The starting design was a 120-residue nanobody, modelled against a mostly helical patch on an antibiotic biosynthesis monooxygenase from Gemmatimonadota. The structures and binding outcomes described here were all computed, and none was measured.

Target sequence: MPRTLTMSRVRVRAGAEGDYLAAIRELAALHEARGRHLWVFRGAGRPGRFLECSESRDADTHRTVAPATDGERRLEARIRAVAEYEPEAWDLWEEVRSES

Starting nanobody: QVQLQESGGGSVQAGGSLRLSCVASGSFTNFDEMDWYRQAPGKQRELVAGILKSGVRFYGDFVKGRFTISRDNAKNTVYLQMDSLKPEDTAVYYCAAVKPKRGGPPDEYWGHGTQVTVSS

Folding the sequences together gives this model.
């Protein structure tokens, strides 16, 4: 089953980058236990712009149907209060492996 | 030792208003985040609202502008103003506070809850 990736472009409200980064880092730690690996990149020279890269072993791991915990729901609400996700944020991408 | 004490619950008719309060006391009261949750019998506990030290506020989807969270840092108190109450808002409302830690998950503190009952 192919490795799966989500790449999300995010616009963060002016003055709220600290709140966004605190929430997304905490969320990333919770996702690690689910096998979802999250990296956050700042847009070079673009204040308030971020790229979230989330990777999992396969699509089932990436889309886990396990109920979100209270902590995860809280962090998602915190993020939505200060950040807007651009279109295609939740599109899945699958690794194309070379032949060997 | 940290304590959270809720107050302001009670019974009200549909369409009415209530204001909940939660006072933090003890060895630490300068929380990065204070939240309200609710739980009706037989239902999953759900986020109602939260407020950060920065003043950023966030709400559960069901709130739809009917509730407003605020805080008074001088009094170590968080408030939930509940307007246009509906029978489905009947629940025990809990105050929670979040203290970040160096390394590891943040510490969470919970109040004992206050009952809100909305009759038709």
């Amino acid at each position: 089953m192919p490795r799966t990736l989500t790449m999300s472009r995010v616009r963060v409200r002016a003055g709220a980058e600290g709140d966004y980064l605190a929430a997304i880092r905490e969320l990333a730690a919770l996702h690690e236990a689910r096998g979802r690996h999250l990296w956050v990149f700042r847009g070079a020279g673009r204040p308030g712009r971020f790229l979230e890269c989330s990777e999992s072993r396969d699509a089932d791991t990436h889309r886990t149907v396990a109920p979100a915990t209270d902590g995860e729901r809280r962090l998602e609400a915190r993020i939505r209060a200060v950040a807007e996700y651009e279109p295609e944020a939740w599109d899945l991408w699958e690794e194309v492996r070379s032949e060997s | 030792q940290v304590q959270l004490q809720e107050s302001g619950g009670g019974s009200v008719q549909a369409g009415g208003s209530l204001r909940l309060s939660c006072v933090a006391s003890g060895s630490f009261t300068n929380f990065d985040e204070m939240d309200w949750y609710r739980q009706a019998p037989g239902k999953q506990r759900e986020l109602v609202a939260g407020i950060l030290k920065s003043g950023v506020r966030f709400y559960g989807d069901f709130v739809k502008g009917r509730f407003t969270i605020s805080r008074d840092n001088a009094k170590n108190t968080v408030y939930l103003q509940m307007d246009s109450l509906k029978p489905e808002d009947t629940a025990v409302y809990y105050c929670a506070a979040v203290k970040p830690k160096r390394g590891g998950p943040p510490d969470e503190y919970w109040g004992h809850g206050t009952q809100v009952t909305v009759s038709s």

Residues are numbered sequentially along each chain, with no antibody numbering scheme. The binder's CDR1 residue E33 formed salt bridges with target R74 and R78. In CDR2, L52 lay against target D19 and R78, S54 hydrogen-bonded to D19, V56 touched V82, and F58 covered R74, A77 and R78. From the framework, Y37 rested on target D70, while R45 and D61 made salt bridges with D70 and R80, respectively.

This design was the first baseline, the best so far against which each mutant was compared.

## Mutant 1: V56L + F58W

With V56L + F58W, the predicted complex seemed more loosely bound. Binder V56 had touched target V82, and F58 had covered R74, A77 and R78. Both replacements added bulk, which may have crowded those contacts, but the mutant could not be placed with confidence.

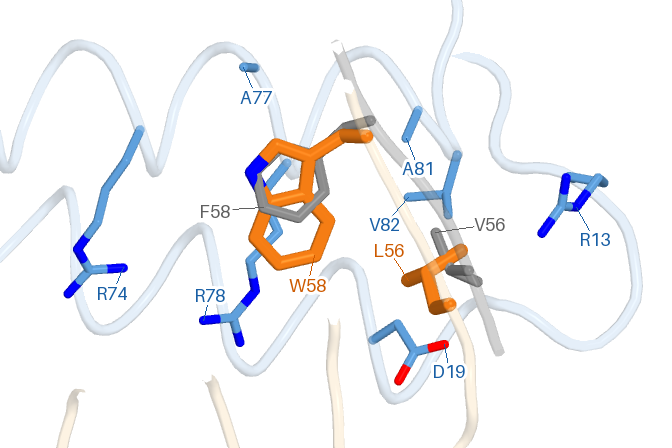
V56L + F58W near target D19, R74, R78 and V82, with old side chains gray, new ones orange and target residues blue. In every panel, a dashed line is a polar contact in that particular model; a bond that most other predictions lack is treated as absent in the text.

## Mutant 2: L52H + F58P + Y59A

For L52H + F58P + Y59A, predicted affinity fell far below the baseline. No reliable pose emerged. Histidine made the binder's contact with target D19 and R78 more polar, while proline removed the broad ring at 58 and may have distorted the backbone. Y59 had only grazed target A77.

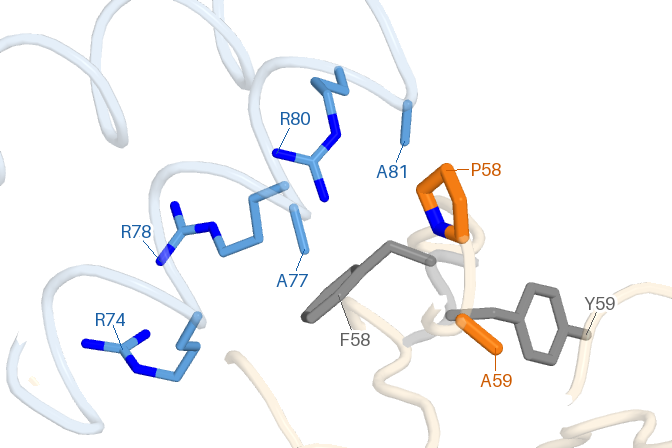
F58P + Y59A, overlaid on the earlier pose, near target R74, A77 and R78.

## Mutant 3: R57A + K99R

R57A + K99R sharply reduced predicted engagement with the target. Binder R57 had only brushed target A81, and K99 had no consistent partner, so the old contacts did not explain the loss. The mutant's own position was uncertain.

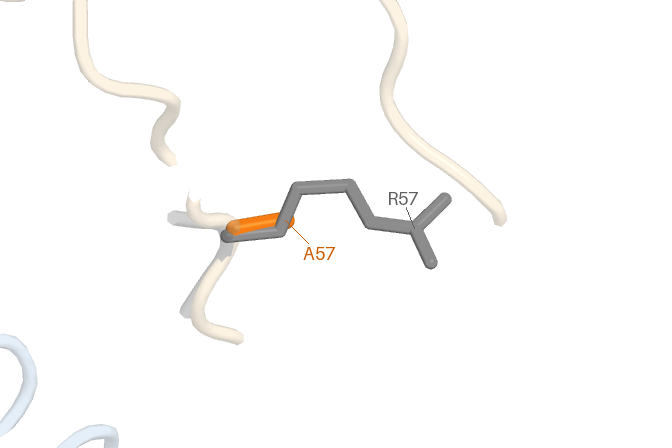
R57A, overlaid on the earlier pose, with no target residue close enough to draw.

## Mutant 4: E33Q + F58L

E33Q + F58L came out as strongly affinity-reducing in the prediction. Glutamine kept the shape of binder E33 but lacked the charge that had paired with target R74 and R78. Leucine offered those arginines no aromatic face. Either could have contributed, and no trustworthy pose separated them.

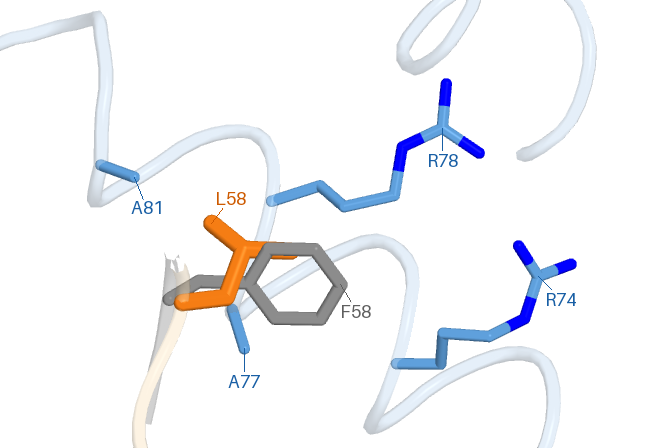
F58L, overlaid on the earlier pose, beside target R74, A77 and R78.

## Mutant 5: E33L + L52Y

Built into the baseline, E33L + L52Y greatly loosened modelled binding. No dependable arrangement was found. Leucine could not make E33's salt bridges to target R74 and R78, a plausible cost, and tyrosine put a larger, polar-tipped ring where L52 had met D19 and R78.

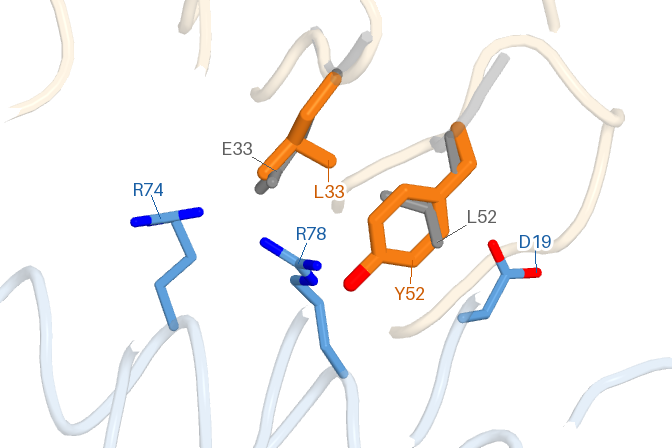
E33L + L52Y, overlaid on the earlier pose, near target D19, R74 and R78.

## Mutant 6: D35E + E108P

For D35E + E108P, the model expected binding to fall steeply and gave no convincing pose. Both binder acids had sat at the fringe of target R74. Lengthening one and removing the other may have disturbed the charge around that arginine, though such faint contacts offered little evidence.

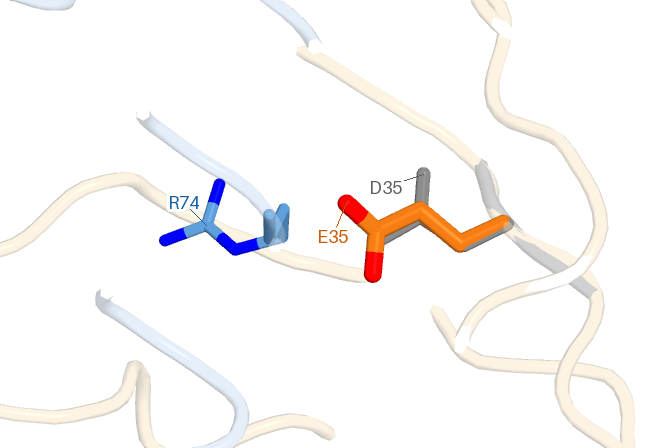
D35E, overlaid on the earlier pose, beside target R74.

## Mutant 7: L52I + F58Y

With L52I + F58Y, the computed complex looked less tightly held. These were conservative replacements, a shifted branch and an added hydroxyl, at two binder positions that both touched target R78. The fit there may have been sensitive to shape, but the new contacts could not be resolved.

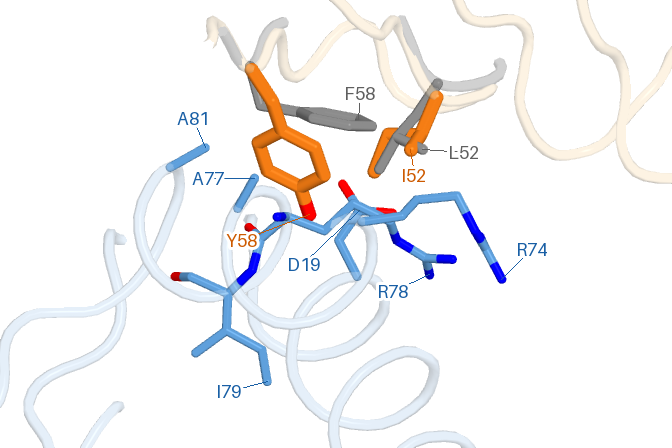
L52I + F58Y, overlaid on the earlier pose, near target D19, R74, A77 and R78.

## Mutant 8: V98D + P106H

The V98D + P106H mutant had much lower predicted affinity than the baseline. In CDR3, V98 had skimmed target R74, and P106 had skimmed E26 and R74. An aspartate near an arginine might sound attractive, but no credible pose showed such a pairing, and the cause remained unclear.

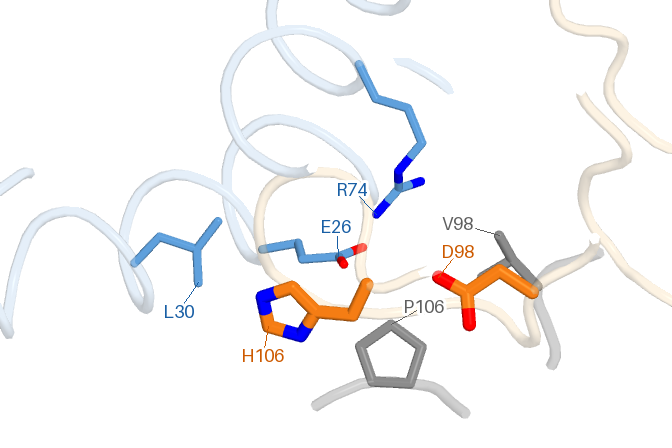
V98D + P106H, overlaid on the earlier pose, near target E26, L30 and R74.

## Mutant 9: V98W + P105L

V98W + P105L improved predicted engagement. Where valine had hardly reached target R74, W98 packed against it, as a broad aromatic ring can against arginine. L105 reached target A29 and L30, a nonpolar patch with which proline had made no lasting contact.

Binder F58 lost its contact with R74, but the added CDR3 packing apparently outweighed that. Both replacements entered the baseline.

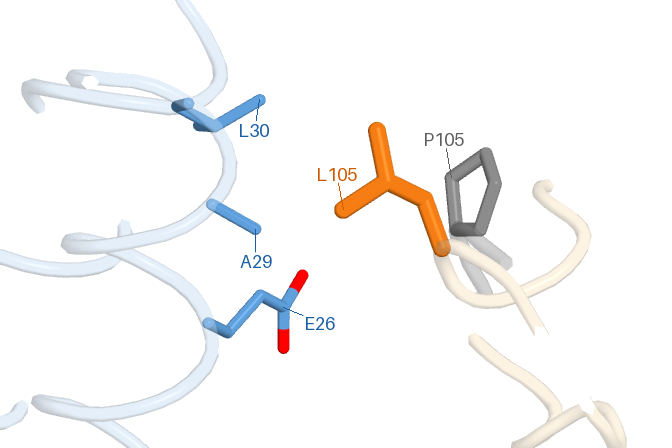
P105L beside target E26, A29 and L30.

## Mutant 10: L52W + P100L + P106S

The prediction classed L52W + P100L + P106S as strongly affinity-reducing. In the baseline, binder L52 met target D19 and R78, P106 now rested on E26, and P100 had no regular contact. The mutant enlarged one side chain and removed two backbone-stiffening prolines, but without a reliable pose none could be singled out.

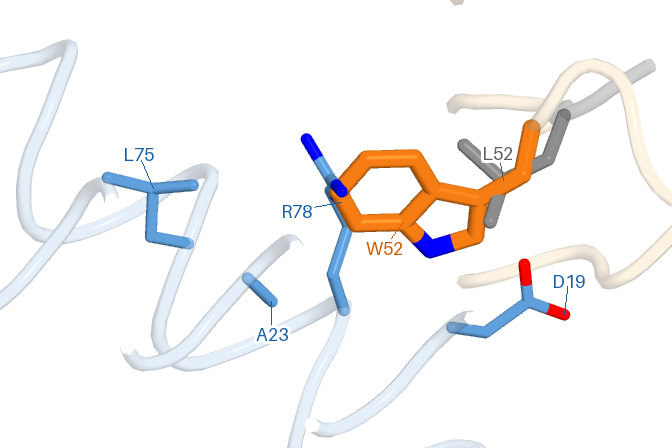
L52W, overlaid on the earlier pose, near target D19, A23, L75 and R78.

## Mutant 11: L52W + K101R

Adding L52W + K101R to the baseline weakened modelled binding considerably, leaving the placement uncertain. Binder K101 had made no stable contact, and arginine kept its charge. Suspicion therefore fell on the large ring beside target D19 and R78, at least with CDR3 as it then stood.

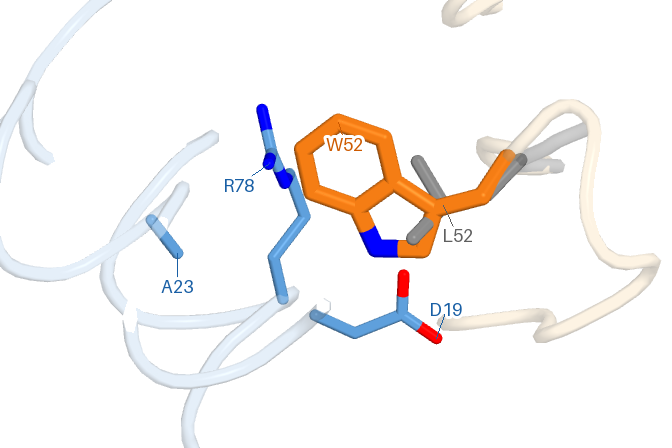
L52W, overlaid on the earlier pose, beside target D19, A23 and R78.

## Mutant 12: K101R + P106S

For K101R + P106S, the model expected binding to rise. Proline had simply leaned on target E26, whereas S106 hydrogen-bonded to it through both backbone and side chain. Serine has an amide hydrogen and a hydroxyl to offer a carboxylate, and proline has neither. R101, like the lysine, found no steady partner.

Elsewhere, binder Y37 gained a hydrogen bond to the backbone of target D70, F58 regained R74, and W98 reached G71. Serine seemed the likelier contributor, though it was not tested alone. The pair was carried forward.

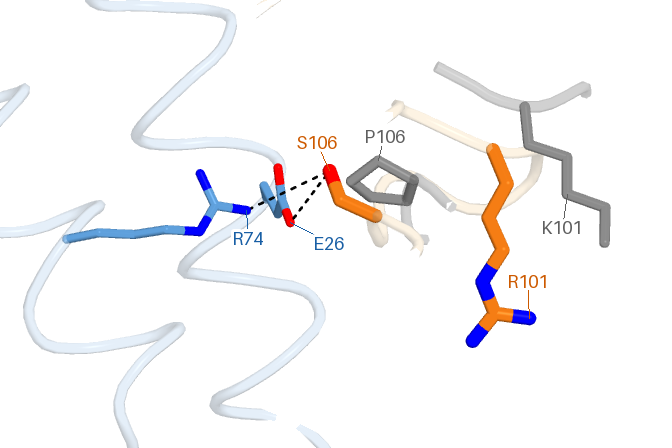
K101R + P106S, shown with target E26 and R74.

## Mutant 13: S54L + V56S

With S54L + V56S, the predicted complex seemed far more loosely bound. Leucine removed the binder hydroxyl available to target D19, and serine put a small polar group where valine had met V82. Both looked like chemical mismatches, although no firm pose confirmed it.

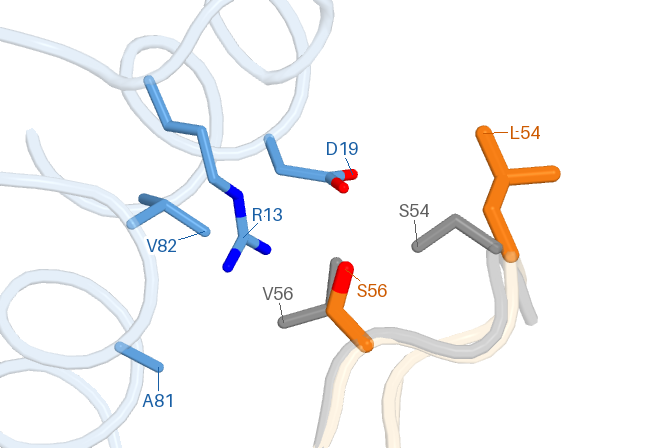
S54L + V56S, overlaid on the earlier pose, near target D19, A81 and V82.

## Mutant 14: L52Y + W98N

Predicted affinity for L52Y + W98N dropped well below the baseline, and the binder could not be positioned reliably. Asparagine probably could not cover target G71 and R74 as W98 had. Tyrosine also altered the contact with D19 and R78, so the loss may have been shared.

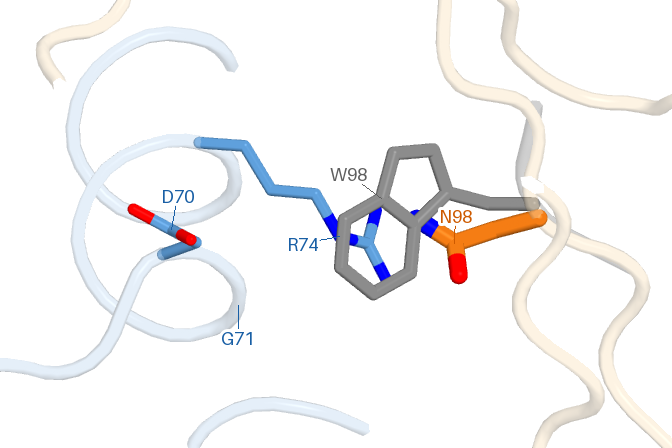
W98N, overlaid on the earlier pose, beside target D70, G71 and R74.

## Mutant 15: L52W + P100L + R102P

L52W + P100L + R102P strengthened predicted engagement. Binder W52 packed against target R78, giving up leucine's contact with D19. V56 picked up D19, and framework L47 gained R74. L100 only brushed target E26, and position 102 had no consistent contact before or after.

L52W had appeared in two poor performers, and this sequence differed from mutant 10 only by K101R + R102P. The tryptophan's fit may thus have depended on the shape of CDR3, though direct contacts did not show how. All three replacements joined the baseline.

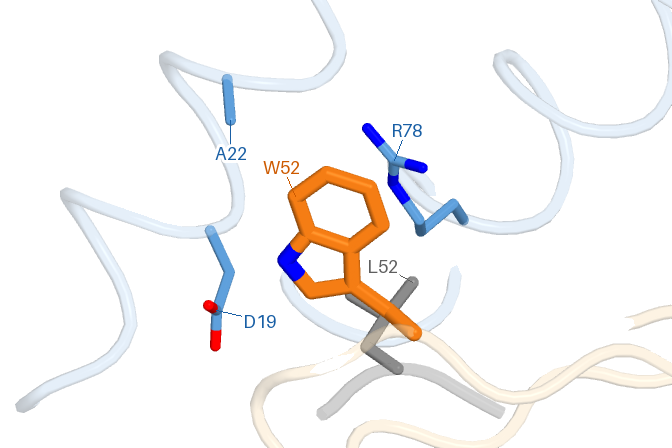
L52W beside target D19, A22 and R78.

## Mutant 16: W52L + W98Y + S106P

W52L + W98Y + S106P was predicted to be affinity-reducing. Binder L52 recovered target D19, but Y98 touched only R74, where tryptophan had by now spanned D70, G71 and R74. P106 rested on E26 without serine's hydrogen bonds.

Binder Y37 also lost its bond to the D70 backbone, L47 left R74, and V56 left D19. Weaker contact across the site probably accounted for the decline.

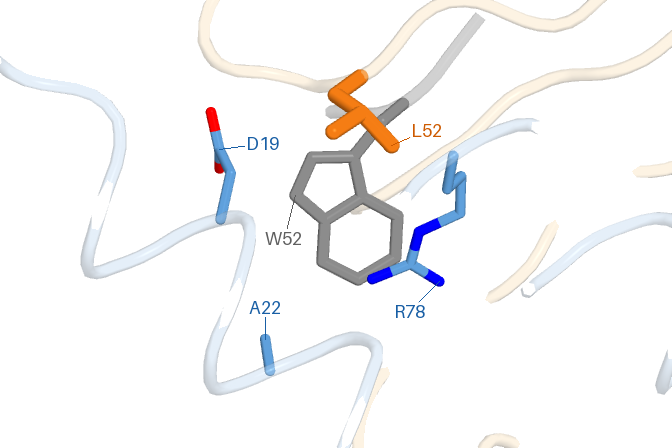
W52L beside target D19, A22 and R78.

## Mutant 17: S54H + L105F

Introduced into the baseline, S54H + L105F loosened modelled binding. Binder H54 still hydrogen-bonded to target D19, F105 still lay on A29 and L30, and W52 even gained a hydrogen bond to D19. The contacts did not explain the drop, though the bulkier rings may have fitted less comfortably.

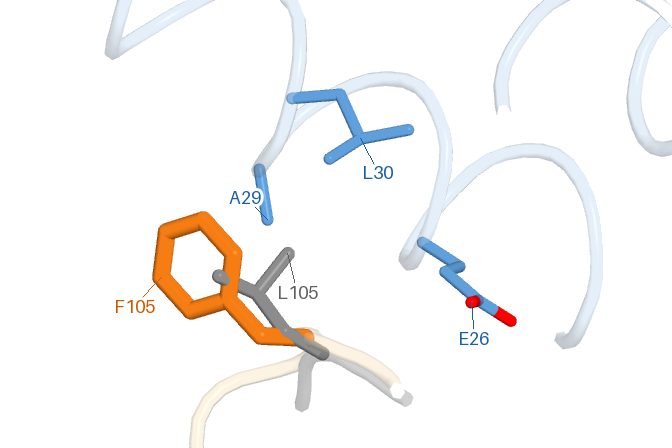
L105F beside target E26, A29 and L30.

## Mutant 18: E33R + L100I + S106P

For E33R + L100I + S106P, the model expected a large fall in binding and settled on no secure pose. Arginine put a positive charge where binder E33 had paired with target R74 and R78, probably inviting repulsion. Proline removed the groups that had hydrogen-bonded to E26, which L100 had only grazed.

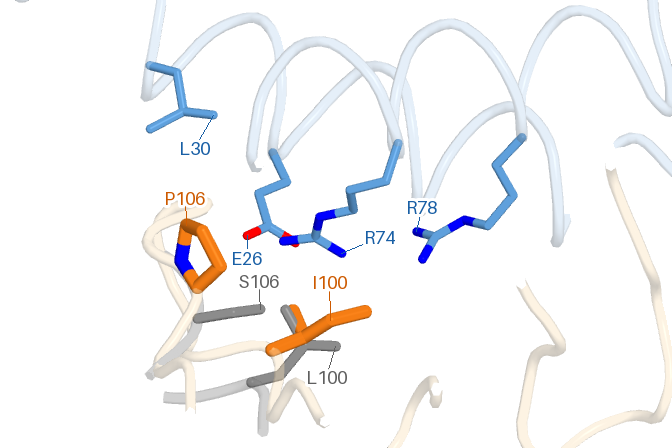
L100I + S106P, overlaid on the earlier pose, near target E26, L30, R74 and R78.

## What the predictions favored

The best design was mutant 15, carrying L52W + V98W + P100L + K101R + R102P + P105L + P106S. It had a confidently modelled interface and was predicted to bind far better than the start.

Final nanobody: QVQLQESGGGSVQAGGSLRLSCVASGSFTNFDEMDWYRQAPGKQRELVAGIWKSGVRFYGDFVKGRFTISRDNAKNTVYLQMDSLKPEDTAVYYCAAWKLRPGGLSDEYWGHGTQVTVSS

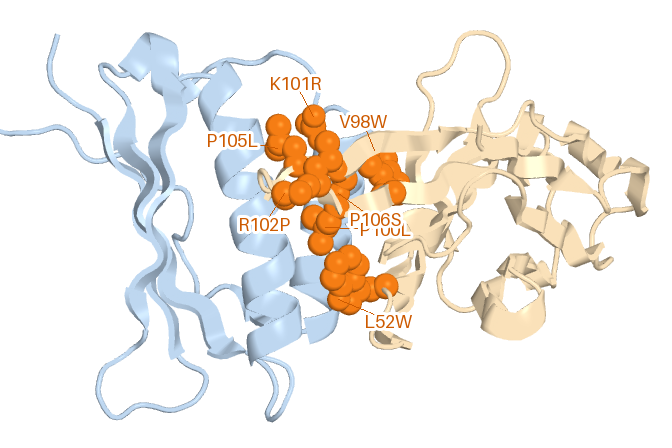
The whole final complex, with the target pale blue, the binder pale orange and side chains that differ from the start as orange spheres.

Every mutant combined replacements, so preferences at single positions remain inferences. The predictions favored meeting target R74 and R78 with both charge and broad surfaces: an acid at binder 33, phenylalanine at 58 and tryptophan at 98. Tryptophan at 52 was favored only alongside the remodelled CDR3, including P102.

Around that center, they favored small hydrogen-bond donors for the target's acids, with binder S54 at D19 and S106 at E26. Aliphatic side chains suited the nonpolar patches, with V56 at target V82 and L105 at A29 and L30. The framework took part too, holding target D70 through Y37, R45 and W110, and R74 through L47.

The changes to avoid were those that recurred or stood out in weaker predictions: removing or reversing the charge at binder 33, replacing F58, shrinking W98, restoring proline at 106, or adding bulk at 54.